The target is YokI, a UPF0720 family protein from the bacterial SPBc2 prophage, and the sequence used here may be just one domain of it. The site is a mostly helical surface where aromatic side chains lie among polar and charged ones. The binder is a 113-residue nanobody.

Target sequence: MKSKDGGKGKTTEPYDVVPYRPSNSPLENHHGVMDVWAKHNVPDYVSRGANTPTIALTQEQHNATKAVYRQWLFDKTGKKVGGKVDWKSVSPKEIQELTEKMFDVANVPRLARQEYYRAFNQYNFRE

Starting nanobody: DVQLQASGGGSVQAGGSLRLSCVASQNLDNFYALGWYRQVPGSQRERVALIFFALIEYAGSVEGRFTISRDNAKNSIYLQMNNLKPEDSAVYYCRAFGKGSYWGQGTQVTVSS

Predicted structure:
Amino acid sequence: MKSKDGGKGKTTEPYDVVPYRPSNSPLENHHGVMDVWAKHNVPDYVSRGANTPTIALTQEQHNATKAVYRQWLFDKTGKKVGGKVDWKSVSPKEIQELTEKMFDVANVPRLARQEYYRAFNQYNFRE
Amino acid sequence: DVQLQASGGGSVQAGGSLRLSCVASQNLDNFYALGWYRQVPGSQRERVALIFFALIEYAGSVEGRFTISRDNAKNSIYLQMNNLKPEDSAVYYCRAFGKGSYWGQGTQVTVSS
């Protein structure tokens, strides 16, 4: 008997680390701020490609991360709206702290965070 | 300009331990990744340990025996190598990733049978 599924068919669950595309669930594929930071700080990084690692969140969880991001933007730029970040001036320490705060408000488990960083490491360091 | 200075290599018998050190010319918080690599003649450099943001990873061949750590106050990265084996013999390099990719000079580790 021959399997036609080829390893497909699993439903995406909250906290799964998945490629950005294809999106085949109602969950939102969260890039966080690691993608935009790497776009400006890591040579040859390909931002928002189909294989860029994301973490699947519910809409409510994803909205909570956006609230953290908006507060950080305000603290960084002094503006509630329209602030522009100079991403090249954002240190690795600062972006790591922000990423972890966003994971905290979405209740992302430690193992899922490790999988996200591992996937991002593999994508970023394709050596 | 970033400078990395590695030290602590030497000769030991199998089962022994060594601790490698690498001093950076900048605050370690300026780097998003810090690692140790090794190379035997005729091969490409192999990553053996990495600190990448909140992640620490090891090559399978050294996991459980090697420990990478950092001391921000001393701008230093360490590799504690325990239960050394002859196949661990190599030149070891530290590496940092920030605005560019930077290598330390090598330090030789030789493990005798």

Residues are numbered sequentially along each chain, not by an antibody scheme. All structures and outcomes here are model predictions, untested by experiment.

At the start, the nanobody's CDR2 loop lay across target residues including Trp37, Tyr117 and Arg118, while CDR1 reached Pro92 and Lys93, and CDR3 met Phe125. Each mutant was built on the running best, initially this design, and compared with it. Edited residues always belong to the nanobody.

The first mutant combined Asn30 to Leu (CDR1), Phe53 to Leu (CDR2) and Arg95 to Tyr (CDR3), and heavily underperformed in silico. It could not be placed reliably on the target. Asn30 and Arg95 had been peripheral, but Phe53 had nestled among the target's Met34, Trp37, Pro92, Ile95, Gln96 and Tyr117, so losing that ring is a plausible cause.

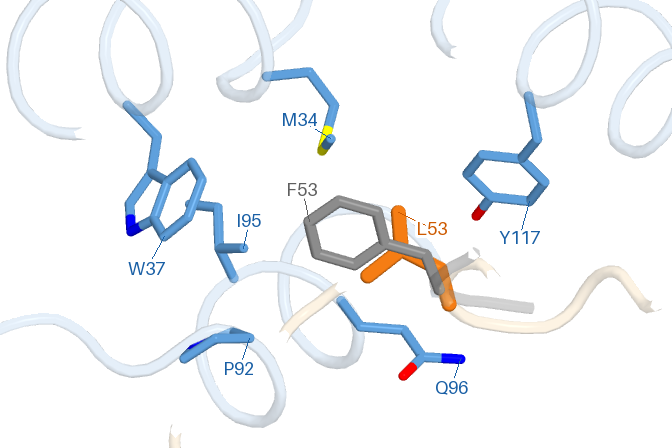
Phe53 to Leu near target Trp37, Ile95 and Tyr117, with the old side chain gray, the new one orange and target residues blue. Each close-up shows one of several predicted models, with close polar atoms joined by dashes; the text follows the consensus of the predictions, so the two can differ.

Leu55 to Arg and Glu57 to Ser in CDR2, with Arg95 to Phe, were predicted to be strongly deleterious. Again no dependable binding mode emerged. Both CDR2 residues had touched the target's Arg118, Glu57 through a salt bridge. Removing that acid while adding a positive charge nearby may have been a poor match.

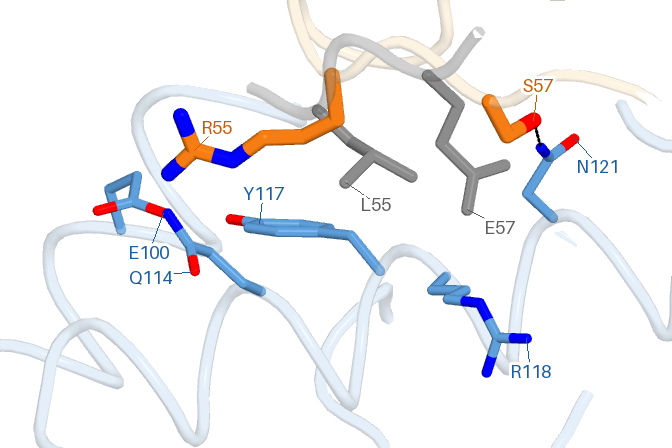
Leu55 to Arg and Glu57 to Ser near target Tyr117, Arg118 and Asn121.

Asp29 to Val and Asn30 to Tyr in CDR1, plus Phe52 to Trp in CDR2, were predicted to destabilize the complex severely. The mutant's position was uncertain. Valine could not replace Asp29's salt bridge to target Lys93, and tryptophan may have been too bulky where Phe52 had met Phe120, Asn121 and Phe125.

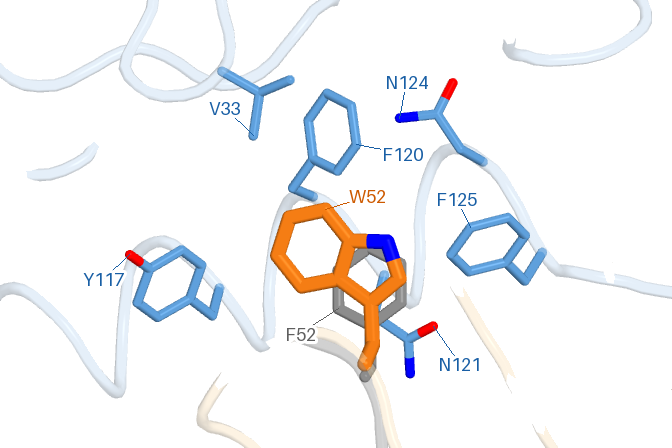
Phe52 to Trp near target Phe120, Asn121 and Phe125.

With Phe53 to Val and Leu55 to Phe, the next mutant underperformed in silico. Valine retained only the target's Trp37 and Gln96 from the ring's broad footprint, suggesting it was too short for the space. Phe55 met Tyr117 and Arg118 as leucine had, but the nanobody's Glu57 lost its salt bridge.

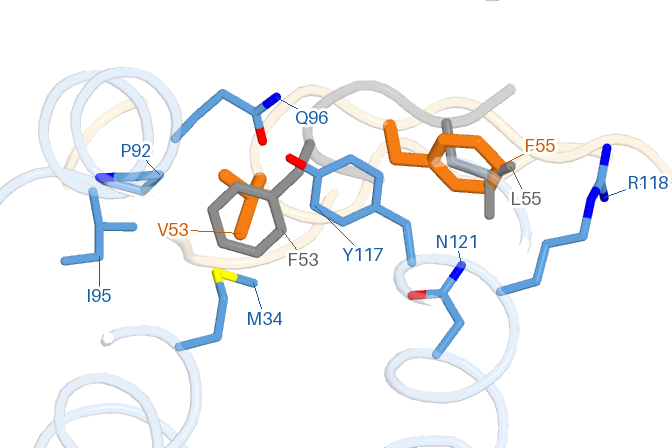
Phe53 to Val and Leu55 to Phe near target Ile95, Gln96, Tyr117 and Arg118.

Ala33 to Glu (CDR1) and Ala54 to Val (CDR2) were predicted to be strongly beneficial. Ala54 had touched only the target's Tyr117, whereas valine also reached Gln96 and Glu100, its extra methyl groups apparently filling a gap. Glu33 traded contact with Phe125 for a hydrogen bond to Asn121, which the nanobody's Glu57 gave up, and Leu55 gained target Gln114. Either edit could have driven the gain, and both were carried into the new running best.

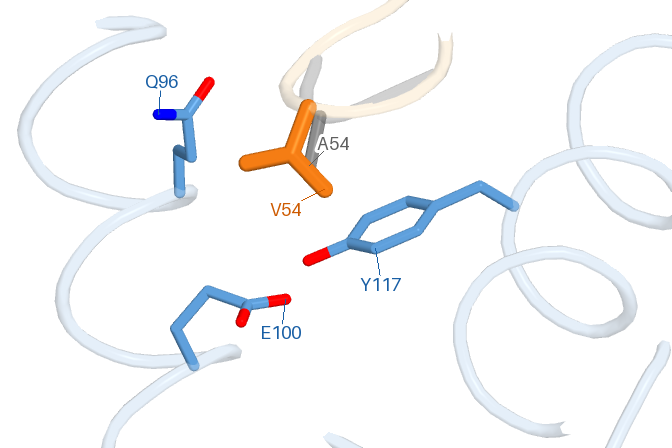
Ala54 to Val near target Gln96, Glu100 and Tyr117.

A mutant carrying Val54 to Ala, Leu55 to Arg and Glu57 to Leu fell far short of that design in silico. Alanine kept only the target's Gln96. Arg55 formed a salt bridge with Glu100 but came close to the like-charged Arg113, and Leu57 could touch Arg118 without pairing with its charge. The new bridge seemingly could not offset these changes.

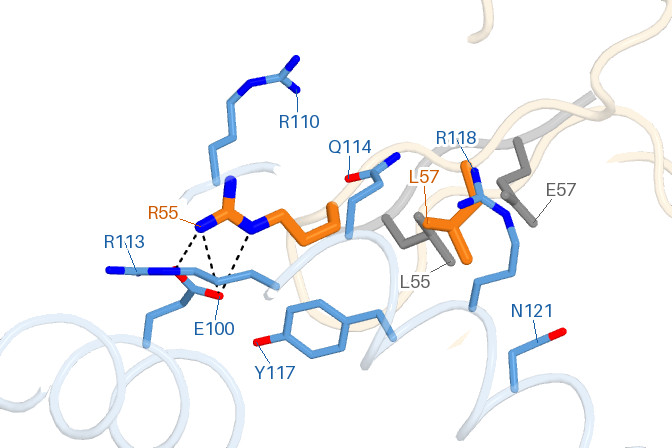
Leu55 to Arg and Glu57 to Leu near target Glu100, Arg113 and Arg118.

Phe31 to Ile (CDR1) with Phe97 to His (CDR3) was predicted to be deleterious. Either residue at 31 only grazed the target's Pro92. Phe97 had no consistent partner by this stage, and histidine merely brushed Glu127. The nanobody's Asp29 stopped resting against Lys93, but the contacts explain little here.

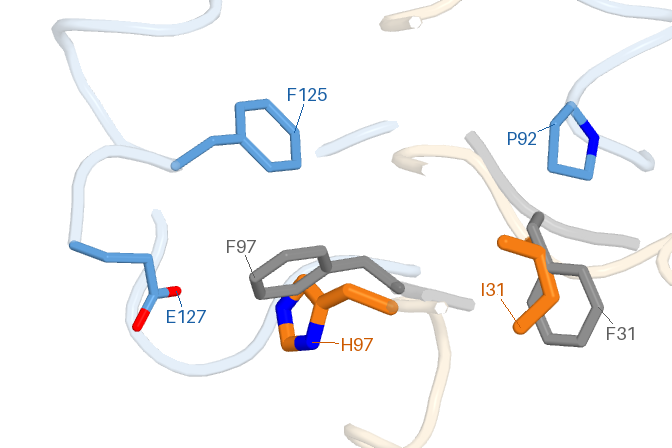
Phe97 to His and Phe31 to Ile near target Pro92, Phe125 and Glu127.

Next came Tyr32 to Phe and Glu33 to Met in CDR1, with Phe97 to Met, and this mutant outperformed the running best in silico. Phe32 kept the target's Trp37 and Pro92 and exchanged Val42 for Phe125. Met33 gave up the Asn121 hydrogen bond to lie against Phe125, and Met97 joined it there. Flexible, nonpolar methionines suit an aromatic face, so covering this ring may have helped. The nanobody's Arg95 also gained a salt bridge, and its framework Tyr37 a hydrogen bond, to target Glu127. All three edits were kept, making this the running best.

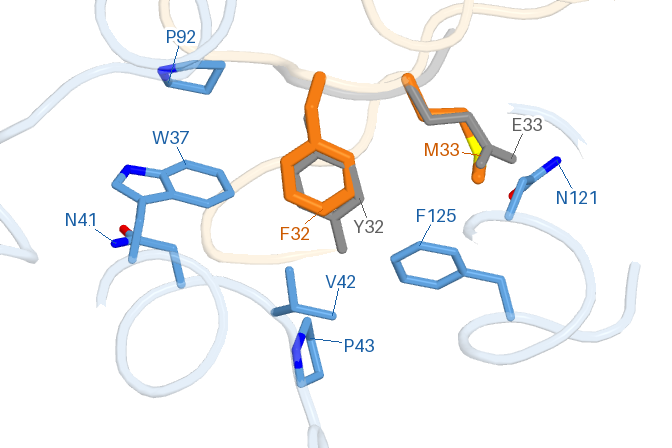
Tyr32 to Phe and Glu33 to Met near target Trp37, Pro92, Asn121 and Phe125.

Phe52 to Tyr, Leu55 to Phe and Arg95 to Ile were together predicted to destabilize the complex. The nanobody shifted, and Tyr52 lost the target's Phe120 and Phe125, perhaps because a hydroxyl fits poorly between them. Phe55 moved toward Arg110 and Arg113, while Ile95 swapped the Glu127 salt bridge for contact with Phe125. The nanobody's Phe53 also came away from target Trp37 and Ile95.

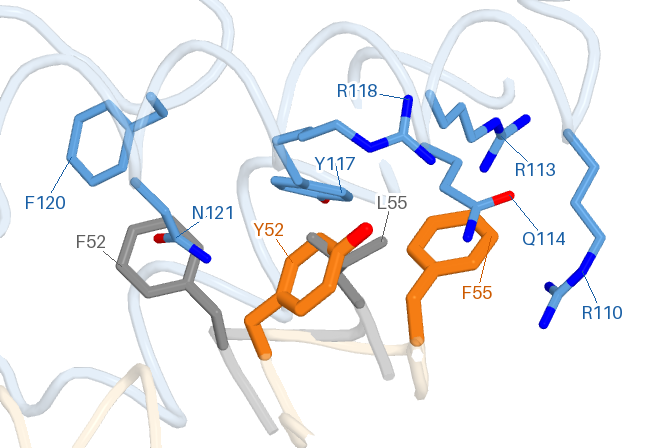
Phe52 to Tyr and Leu55 to Phe near target Arg113, Tyr117 and Phe120.

The pair Phe32 to Tyr and Met33 to Arg was predicted to be neutral. Tyrosine kept the ring's contacts and added a hydrogen bond to the backbone of target Asn41. Arginine still lay against Phe125, while hydrogen bonding to Asn121 and forming a salt bridge with Glu127. Such polar bonds may only repay the cost of shedding water. The running best stayed as it was.

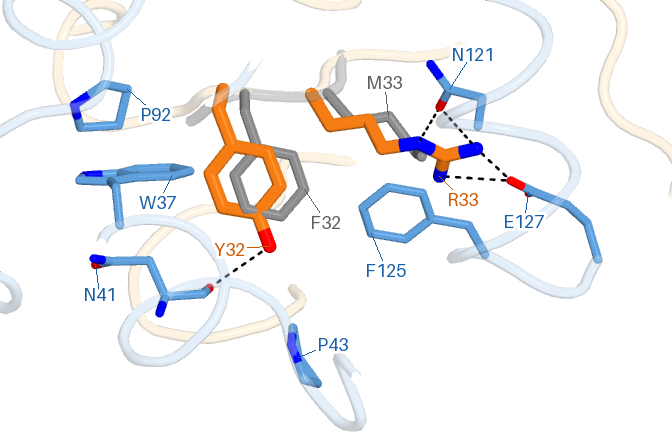
Phe32 to Tyr and Met33 to Arg near target Asn41, Asn121, Phe125 and Glu127.

Three CDR2 edits, Phe52 to Leu, Phe53 to Met and Glu57 to Gln, were predicted to be highly deleterious. Leu52 kept the target's Asn121 but lost Tyr117, Phe120 and Phe125, and Met53 lost Ile95. Gln57 hydrogen bonded to Asn121 but lacked the charge to pair with Arg118. Aromatic packing and charge pairing were lost together, and either may have mattered.

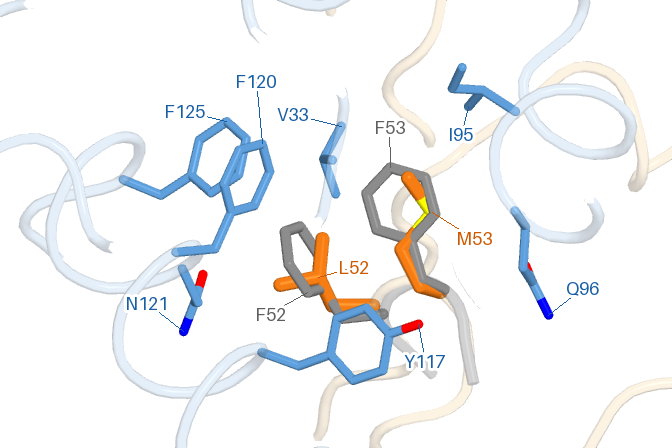
Phe53 to Met and Phe52 to Leu near target Ile95, Tyr117, Phe120 and Phe125.

Val54 to Ile, Leu55 to Tyr and Met97 to Leu produced a mutant that underperformed by a wide margin in silico. Leu97 still met the target's Phe125, but Ile54 lost Glu100, Tyr55 lost Gln114, and the nanobody's Glu57 parted from Arg118. The larger side chains may have disturbed how CDR2 was seated.

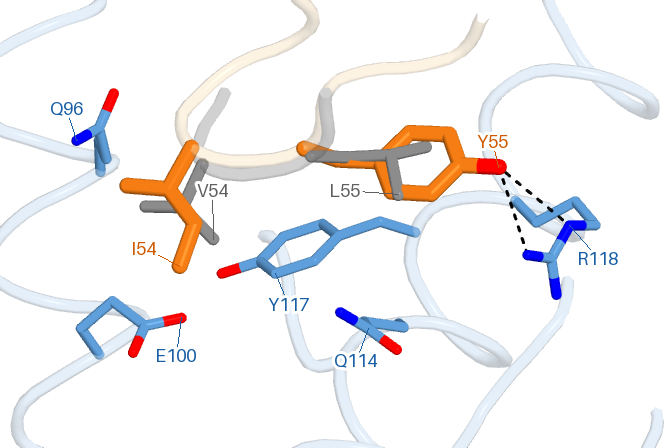
Val54 to Ile and Leu55 to Tyr near target Glu100, Gln114 and Tyr117.

Phe52 to Leu alongside Val54 to Arg was predicted to destabilize the complex greatly. Arg54 kept valine's partners and added a salt bridge to target Glu100. Leu52, however, lost Tyr117 and Phe120. The missing ring, an arginine crowded into valine's space, or both could have outweighed the charge pair.

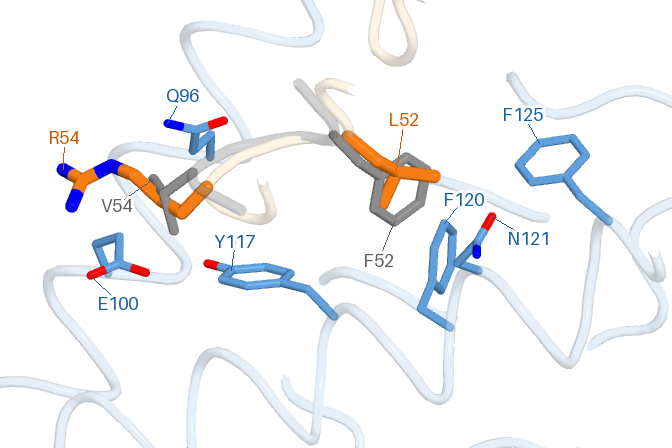
Phe52 to Leu and Val54 to Arg near target Glu100, Tyr117 and Phe120.

The mutant with Val54 to Thr, Leu55 to Phe and Arg95 to Phe also did far worse in silico. Threonine is shaped like valine but polar, and it held no lasting contact, hinting that this spot prefers hydrocarbon. Phe55 lost the target's Arg118. Phe95 found no stable partner, and both the salt bridge and the framework hydrogen bond to Glu127 disappeared.

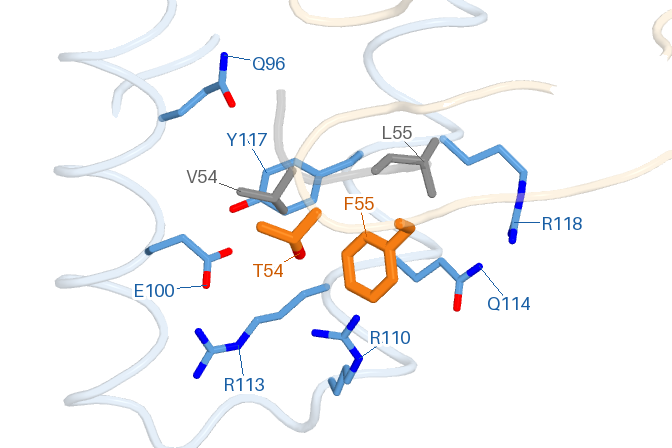
Leu55 to Phe and Val54 to Thr near target Gln96, Glu100, Tyr117 and Arg118.

Phe31 to Ile, this time with Leu55 to Ile, was predicted to be strongly deleterious. Isoleucine, which branches closer to the backbone than leucine, kept the target's Gln114 and Tyr117 from position 55 but missed Arg118. Position 31 stayed marginal, yet the nanobody's Asp29 lost its backbone hydrogen bond and packing with Lys93. Both Ile31 mutants loosened that contact, so Phe31 may support the shape of CDR1.

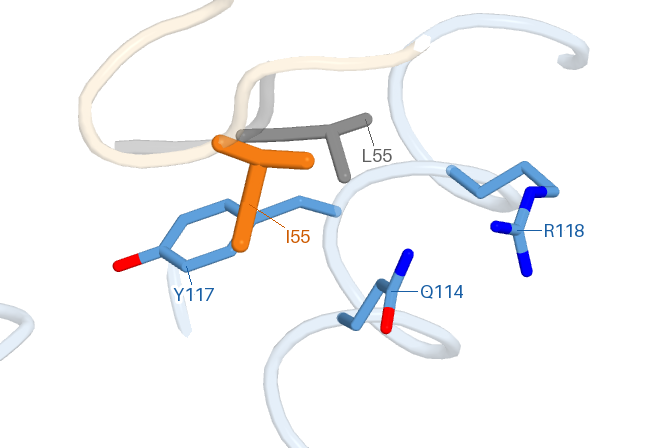
Leu55 to Ile near target Gln114, Tyr117 and Arg118.

For Phe32 to Leu, combined with Leu50 to Gln and Leu55 to Thr in CDR2, the prediction was a large destabilization. Leu32 kept the ring's partners, and Gln50 turned a glancing contact with target Asn121 into a hydrogen bond. The small, polar Thr55 reached only Gln114, leaving Tyr117 and Arg118. That retreat may have been costly, as may the nanobody's Phe53 losing target Trp37.

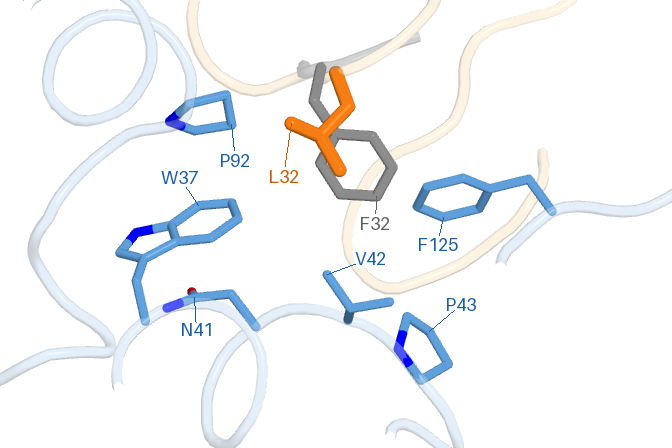
Phe32 to Leu near target Trp37, Pro92 and Phe125.

A mutant bearing Asp29 to Ser, Asn30 to Glu and Phe52 to Leu underperformed in silico. Ser29 preserved the hold on target Lys93, whose backbone hydrogen bond needs no particular side chain, and Glu30 stayed at the fringe near Pro92. Leu52 again kept only Asn121, making the lost aromatic contacts the likeliest explanation.

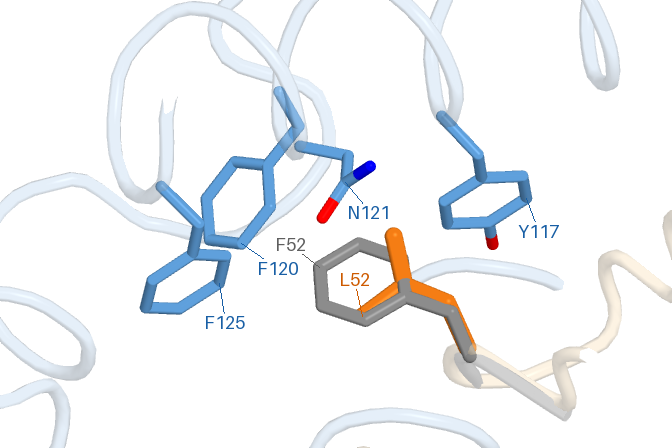
Phe52 to Leu near target Tyr117, Phe120, Asn121 and Phe125.

Phe53 to Ile, Leu55 to Phe and Arg95 to Tyr were predicted to be severely deleterious. The nanobody settled differently, with Ile53 touching only the target's Lys93 and Gln96, away from Val33, Trp37, Ile95 and Tyr117. Phe55 lost Arg118, and Tyr95 exchanged the Glu127 salt bridge for contact with Phe125. Without the ring at 53, CDR2 may have lacked its anchor.

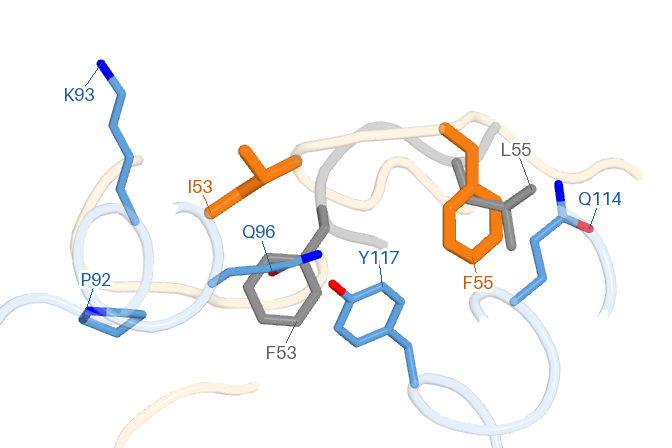
Phe53 to Ile and Leu55 to Phe near target Lys93, Gln96 and Tyr117, with the old binder laid onto the new pose.

The best design overall carried Tyr32 to Phe, Ala33 to Met, Ala54 to Val and Phe97 to Met relative to the start. It far outperformed the starting nanobody in silico, and its interface was predicted with confidence.

Final nanobody: DVQLQASGGGSVQAGGSLRLSCVASQNLDNFFMLGWYRQVPGSQRERVALIFFVLIEYAGSVEGRFTISRDNAKNSIYLQMNNLKPEDSAVYYCRAMGKGSYWGQGTQVTVSS

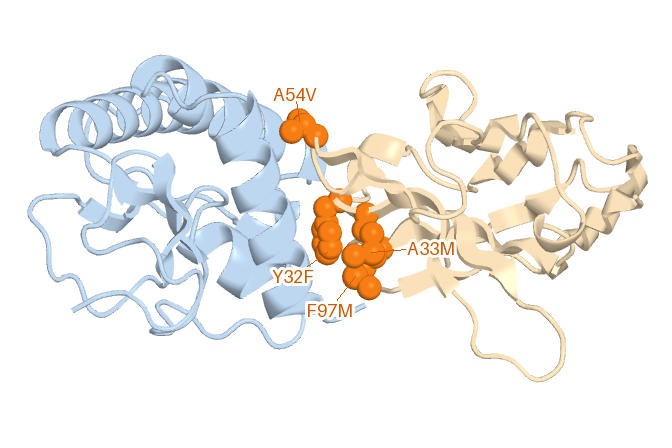
The final complex, with the target pale blue, the binder pale orange and side chains that differ from the start as orange spheres.

For this target, the predictions favor a largely hydrophobic CDR2, though edits always came in groups and single positions can only be judged by inference. The nanobody's Phe52 spans the target's Tyr117, Phe120 and Phe125, and Phe53 sits among Trp37, Ile95 and Gln96. Beside them, compact Val54 fits against Gln96, Glu100 and Tyr117, and Leu55 reaches Gln114, Tyr117 and Arg118.

Around that core, the models favor an aromatic ring at nanobody position 32 and long side chains at 33 and 97 to cover target Phe125. Methionine served at both, and arginine at 33 was tolerated alongside Tyr32. Charges appear best kept where they pair, with the nanobody's Glu57 facing Arg118 and its Arg95 facing Glu127.

The predictions argue against replacing either CDR2 phenylalanine, changing the size or polarity of Val54 or Leu55, removing those charge pairs, or swapping Phe31 for isoleucine. Extra hydrogen bonds and salt bridges did not rescue mutants that gave up close nonpolar packing.